# Designing a minibinder for the small subunit of nitrite reductase

How can a small protein hold a surface where exposed backbone and polar side chains lie among prolines and leucines? It must cover the greasy parts while compensating the polar groups for any water they lose. That was the problem posed by our target, the small subunit of a bacterial assimilatory nitrite reductase [NAD(P)H].

Target sequence: MAEWKSICELDEIPRMGSRVVRSTSGNIAIFRTSGGEVFALRDQCPHKGGPLSQGLVHGNQVTCPLHGWKLRLDTGEAVAPDEGCTRRYPVRIDSGTVFLQL

Starting binder, 93 residues: MEKLTKADKESIIKQLLLFVQPLYLSEEKGKDPEKVMKENFKRYMKSPEMRKQLRKELLELPSDKIVEIIKKHLPDEADIYIEVFEEMKKEYQ

In silico complex, binder last:
Amino acid sequence: MAEWKSICELDEIPRMGSRVVRSTSGNIAIFRTSGGEVFALRDQCPHKGGPLSQGLVHGNQVTCPLHGWKLRLDTGEAVAPDEGCTRRYPVRIDSGTVFLQL
Amino acid sequence: MEKLTKADKESIIKQLLLFVQPLYLSEEKGKDPEKVMKENFKRYMKSPEMRKQLRKELLELPSDKIVEIIKKHLPDEADIYIEVFEEMKKEYQ
Repeated sequence: MAEWKSICELDEIPRMGSRVVRSTSGNIAIFRTSGGEVFALRDQCPHKGGPLSQGLVHGNQVTCPLHGWKLRLDTGEAVAPDEGCTRRYPVRIDSGTVFLQL
Repeated sequence: MEKLTKADKESIIKQLLLFVQPLYLSEEKGKDPEKVMKENFKRYMKSPEMRKQLRKELLELPSDKIVEIIKKHLPDEADIYIEVFEEMKKEYQ
């Protein structure tokens, strides 16, 4: 059952960076772009499980620090020529508070 | 772009160390980019002392080459990366 959970304040997520949230099914990375948009992906690169939370947040993409695979933040899908995807979690921002649908 | 916070700058510094420095080593020294990226990531996660060493290593590289790499590989936010890199250089001296 997917419910909305209050996670953190928006200001706790660095721009061009991320914050890690632990869940029963693994870590979730919440990214914030230079323009202030927020996205949530499973903190696991589809290639070999690299921690996307430690990656390069540039444009609307994250690059994994292990092998340089790029994933789209808005879909969780790898950017060609890379393949695969990681789970995307719906995000809502309400009065400066970030919510995830887990 | 709005003024960068301390946390924003720390995130950007991390990206310079983990991605820009390895790209320099690959393009200028012919090293395997995936191997260098993996090695730098492991060093970064190992200790604060390793993070300080990575910062020193980056700042000792030719600045014009680092700026060139940023513009080539990170065009969307190149001026942001360059601003933080230049700020790091001022504080290092």

Nothing was measured at the bench; all structures and effects on binding were computed. Each variant carried one substitution in the binder and was compared with the template, the best design up to that point.

## Helix 2 and the amino-terminal end

We began with Phe41Tyr, in the binder's helix 2, where phenylalanine lay against target Pro51, Gln54, Pro65 and Leu66. The substitution was predicted to be tolerated, with little change, and was not kept. Tyrosine touched the same residues, so its hydroxyl apparently added little.

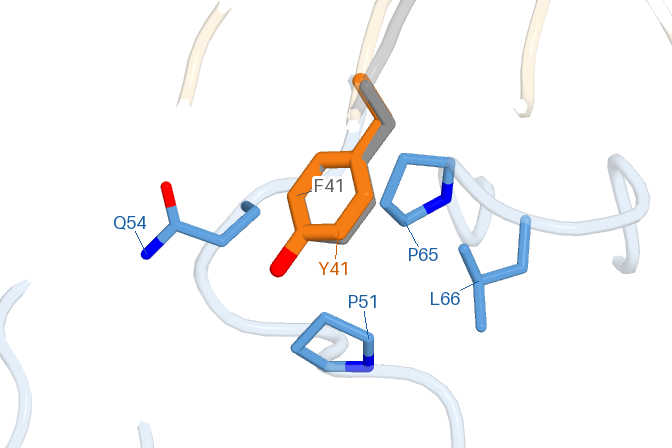
Phe41Tyr beside target Pro51, Gln54, Pro65 and Leu66, with the old side chain gray, the new one orange and the target blue. These views use one predicted model apiece and draw its polar contacts as dashes; some don't hold up in repeat predictions, and the text doesn't count them.

Ser11Tyr, in helix 1, replaced a serine that touched target Pro14 and hydrogen-bonded to the Met16 backbone. Predicted binding was weaker. Tyrosine met target Pro14, Met16 and Gly17 and bonded to the Ser53 backbone, but binder Gln15 switched partners and binder Asp76 left target His58. Accommodating a rigid ring may have disturbed the wider interface.

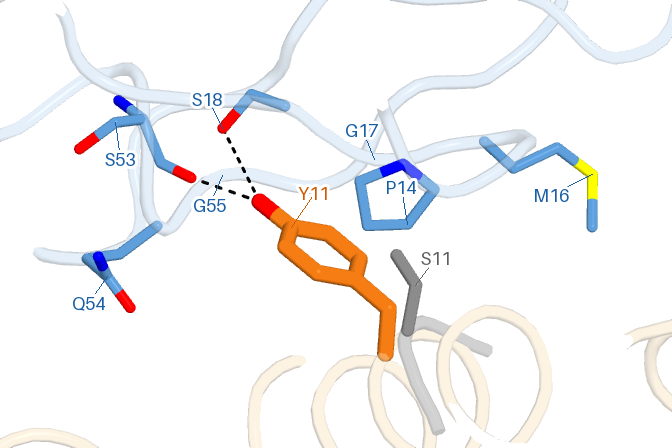
Ser11Tyr with target Pro14, Met16, Gly17 and Ser53.

Lys3Phe changed a loop residue that bonded to target Arg15 through its own backbone. Predicted affinity stayed about level, and the template kept lysine. The bond survived, as one would expect of a contact that did not involve the side chain.

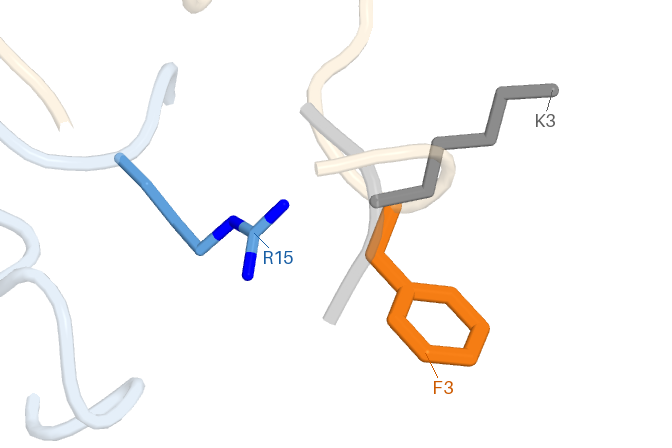
Lys3Phe next to target Arg15.

## Around target His58 and Leu56

Glu77Lys reversed a charge in a binder loop. The glutamate had rested against target Met16 and hydrogen-bonded to Ser34, His58 and the Gly59 backbone. This variant came out far behind in the prediction. It could not be placed reliably on the target, leaving no contacts to inspect, but lysine probably failed to replace a hydrogen-bond acceptor.

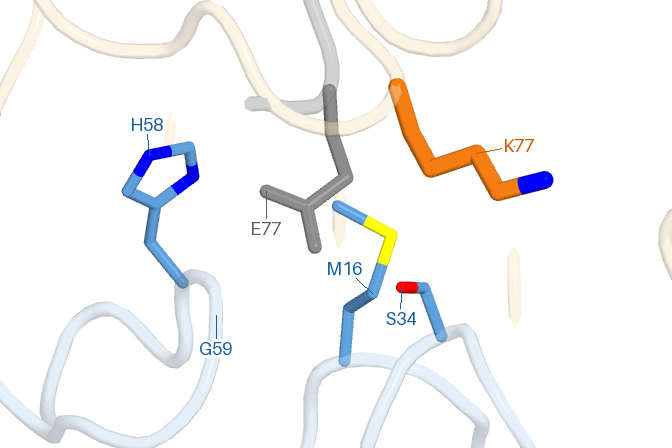
The site of Glu77Lys, with target Met16, Ser34, His58 and Gly59.

Phe19His altered a helix 1 ring that covered target Gly55, Leu56, Thr63, Cys64 and Pro65. Predicted affinity was lower. Histidine bonded to the target's Gln54 backbone but gave up Thr63 and Cys64, suggesting that a polar contact could not repay the lost packing.

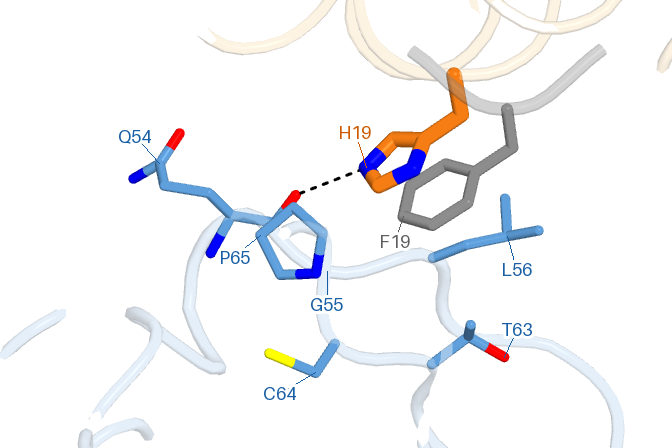
Phe19His among target Gln54, Gly55, Leu56, Thr63, Cys64 and Pro65.

What about a larger ring on that patch? Phe19Trp was predicted to be damaging. Tryptophan retained all of phenylalanine's partners, but binder Met37 lost target Pro65, and binder Phe41 lost target Pro51 and Pro65. The extra bulk likely crowded helix 2 away.

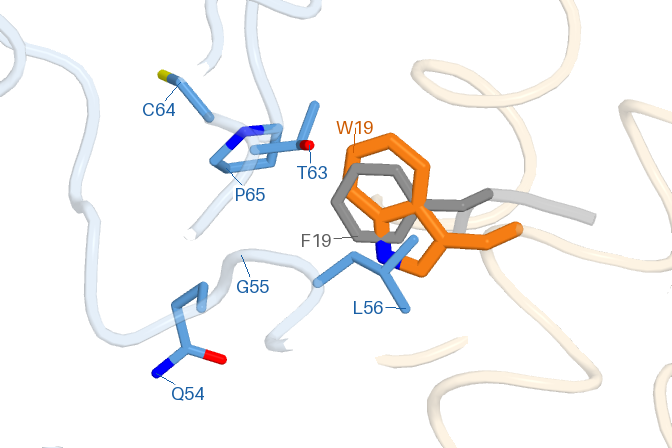
Phe19Trp with target Gly55, Leu56, Thr63, Cys64 and Pro65.

## The target's Arg15 loop and His58 strand

Asp8Glu lengthened a helix 1 residue that packed against target Arg15, formed a salt bridge with it and bonded to its backbone. Predicted binding was stronger, and this variant became the template. Glutamate preserved those interactions and also touched target Pro14. Elsewhere, binder Met37 reached target Gly68, and binder Tyr81 bonded to the target's Val57 backbone. One more methylene may have let the charges pair while the binder settled more comfortably.

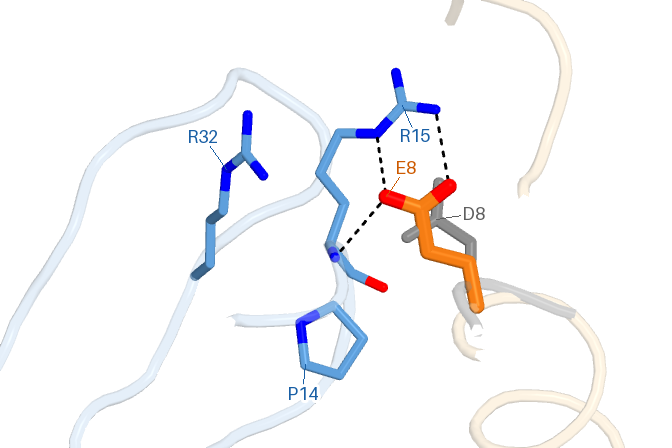
Asp8Glu beside target Pro14, Arg15 and Arg32.

Leu74Phe enlarged a loop residue that touched target Leu56 and His58 and bonded to the latter through its backbone. It came out behind the new template in the prediction. Phenylalanine still touched both residues, but the bond disappeared, as did binder Asp76's hold on target His58. The ring probably displaced the loop.

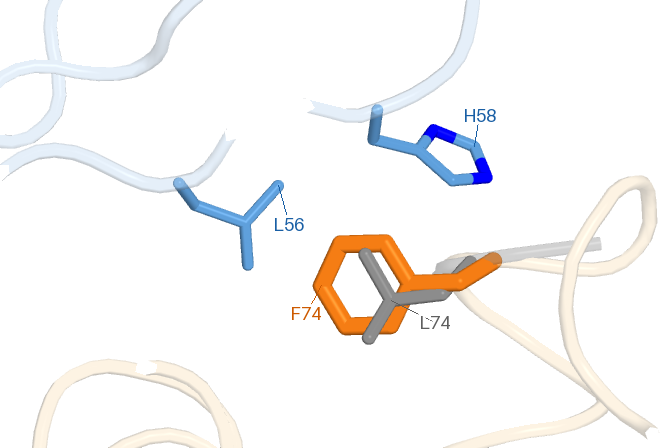
Leu74Phe with target Leu56 and His58.

## The middle of helix 1 and the binder's acidic loop

Ser11Arg replaced a serine whose contact in this template was a hydrogen bond to the target's Met16 backbone. The substitution was predicted to be advantageous and joined Glu8 in the template. Arginine lay against target Gly17 and bonded to Ser18 and the backbones of Ser53 and Gly55, although some contacts elsewhere lapsed. Unlike tyrosine, it offered a flexible stem with several hydrogen-bond donors, which plausibly suited the exposed carbonyls.

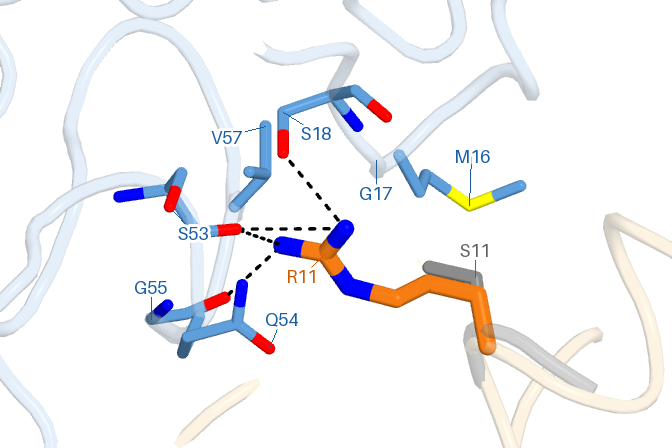
Ser11Arg among target Met16, Gly17, Ser18, Ser53 and Gly55.

One helical turn along, Lys14Asn changed a lysine that leaned on target Gln54 and hydrogen-bonded to it. Predicted affinity was much lower. Asparagine made no lasting contact with the target, and binder Arg11 lost its bond to target Ser18. The new side chain was probably too short to cross the gap.

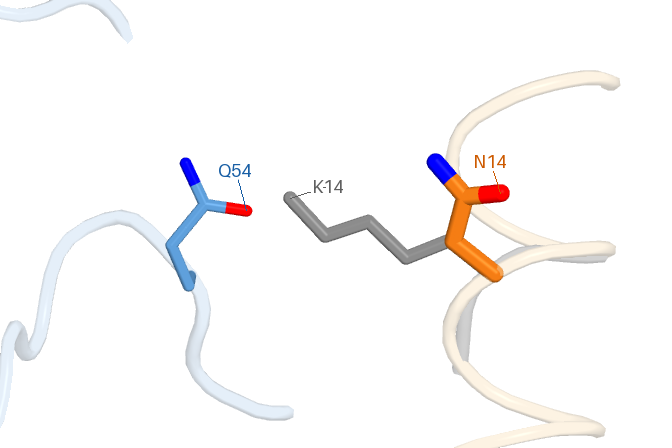
Lys14Asn opposite target Gln54.

Glu77Met removed the carboxylate from the loop residue that touched target Met16 and bonded to Ser34, His58 and the Gly59 backbone. Predicted binding was far weaker. Methionine reached target Met16 and Ser34 but made none of the bonds, and the binder's amino terminus lost contacts too. Together with the lysine variant, this suggested a need for good hydrogen-bond acceptors here.

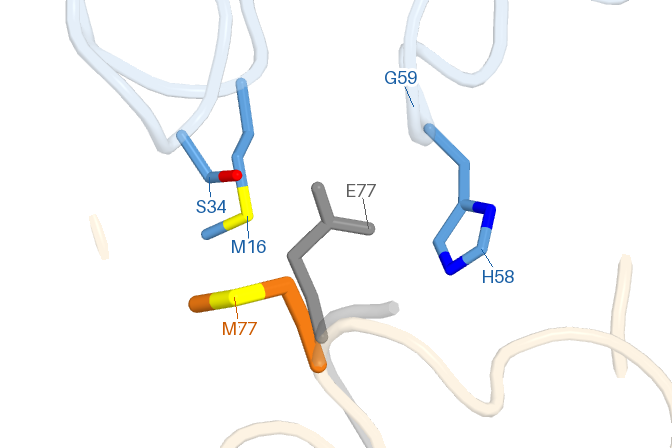
Glu77Met with target Met16, Ser34, His58 and Gly59.

Gln15Ser shortened a helix 1 residue that touched target Leu56 and bonded to the Val57 backbone. The variant came out ahead in the prediction and became the template. Serine only grazed target Leu56, so the contacts did not explain the gain. Perhaps glutamine had been costly to fit beside binder Arg11.

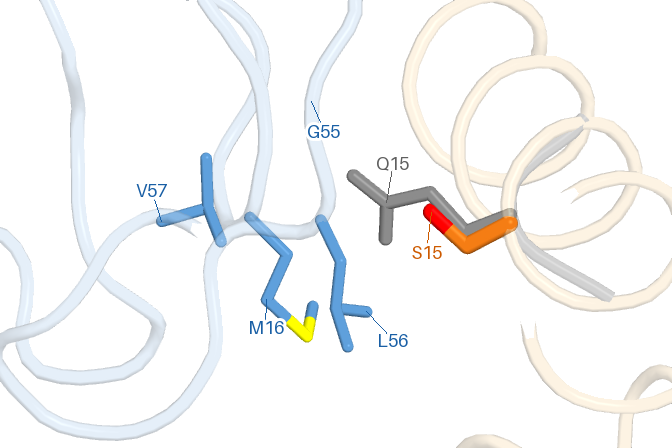
Gln15Ser near target Met16, Gly55, Leu56 and Val57.

Lys14Thr put a branched side chain where lysine still packed against and bonded to target Gln54. In the prediction, affinity was lower. Like asparagine, threonine found no steady partner, and the bond from binder Arg11 to target Ser18 vanished. Insufficient reach again seemed the likely cause.

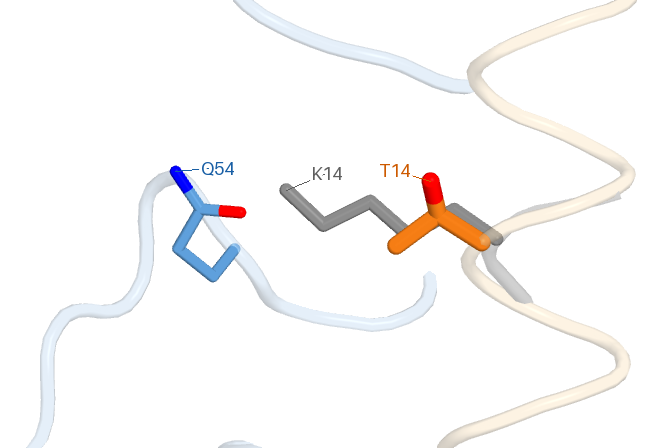
Lys14Thr opposite target Gln54.

## Across helices 2, 1 and 5

Glu34Leu, in helix 2, replaced a glutamate that only brushed target Leu66 and His67. Predicted binding was essentially unchanged, and glutamate stayed. Leucine packed against target His67, but this contact was perhaps too peripheral to matter.

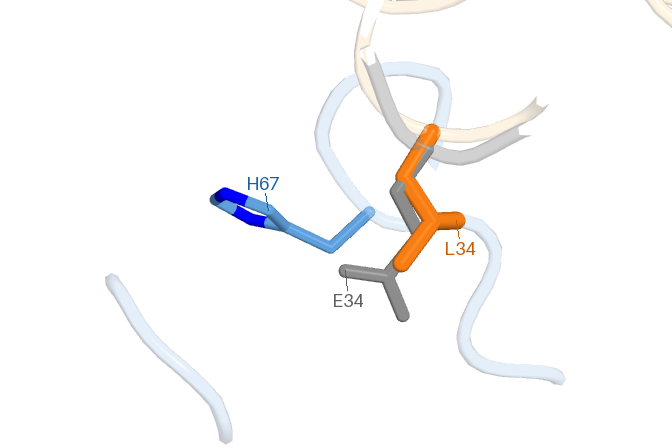
Glu34Leu beside target His67.

Glu8Asp shortened the acid that touched target Pro14 and paired with Arg15, now with binder Arg11 and Ser15 present. The reversal was predicted to be damaging. Aspartate held target Arg15 but lost Pro14, while binder Met1 left target Met16 and Ser34, and binder Arg11 lost its bond to target Ser18. With the charge unchanged, length appeared to matter in both backgrounds.

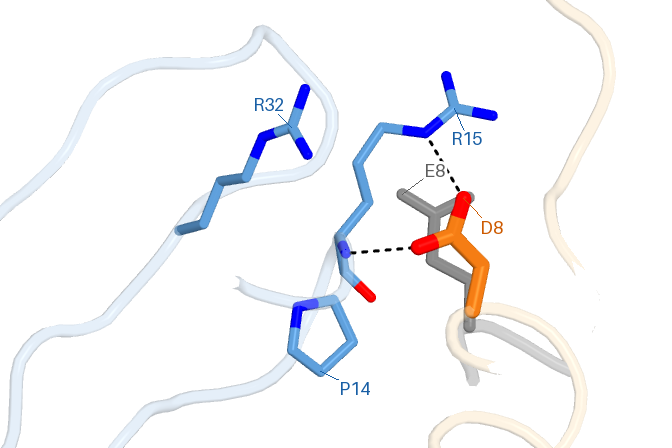
Glu8Asp with target Pro14, Arg15 and Arg32.

Phe19Met exchanged the ring over target Gly55, Leu56, Thr63, Cys64 and Pro65 for a flexible chain. Predicted affinity was far lower. Methionine touched target Leu56, His58 and Thr63, abandoning the rest of the patch. Taken with histidine and tryptophan, it suggested that phenylalanine's size and flat shape mattered along with its hydrophobicity.

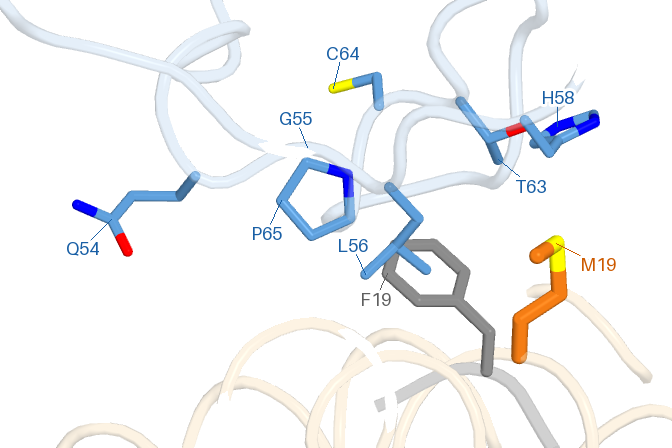
Phe19Met among target Gly55, Leu56, His58, Thr63, Cys64 and Pro65.

Tyr81Gln, in helix 5, replaced a ring in light contact with target Met16, Leu56 and Val57. It was predicted to be severely damaging. Glutamine merely skimmed target Leu56, but losing such faint contacts hardly explained so large an effect. Tyrosine may have supported the binder's own fold.

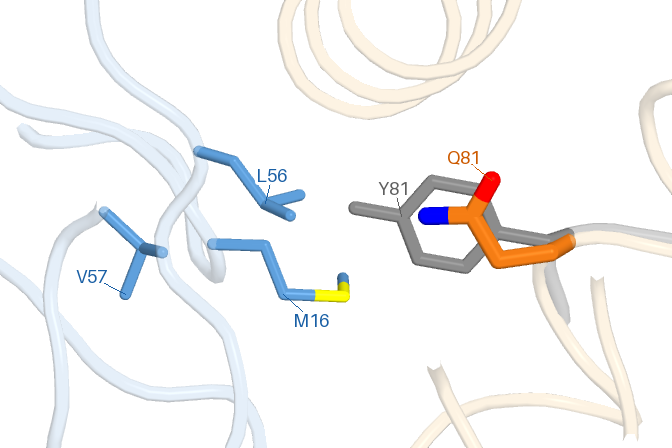
Tyr81Gln near target Met16, Leu56 and Val57.

## The whole interface

The best design overall carried Asp8Glu, Ser11Arg and Gln15Ser. Its predicted binding was far stronger than that of the starting binder, and its interface was modelled with confidence.

Final sequence: MEKLTKAEKERIIKSLLLFVQPLYLSEEKGKDPEKVMKENFKRYMKSPEMRKQLRKELLELPSDKIVEIIKKHLPDEADIYIEVFEEMKKEYQ

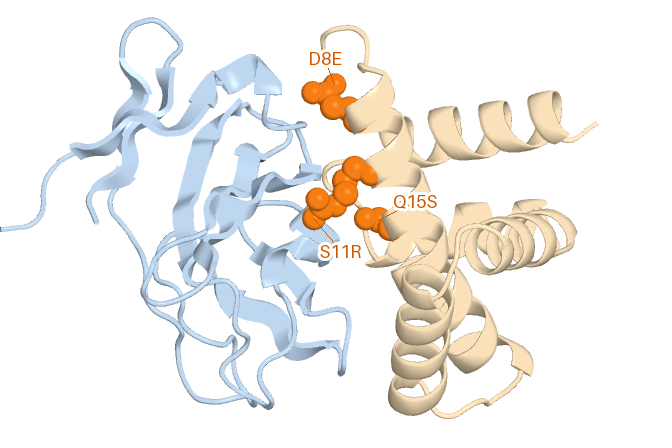
The final complex, with the target pale blue, the binder pale orange and side chains that differ from the start as orange spheres.

So what did this target want? Along the binder's helix 1, the predictions favored long polar side chains: Glu8 for target Arg15, Arg11 for target Ser18 and nearby backbone carbonyls, and Lys14 for target Gln54. Beside them, they preferred a small serine at position 15. They also favored binder Phe19 over the patch around target Leu56 and Pro65, binder Leu74 and Glu77 at target His58, and binder Tyr81 despite its slight contact.

Binder positions 3, 34 and 41 each tolerated the one substitution tried. The changes to avoid, on these predictions, were shortening positions 8 or 14, placing rings at 11 or 74, altering the ring at 19, and removing the carboxylate at 77 or the ring at 81.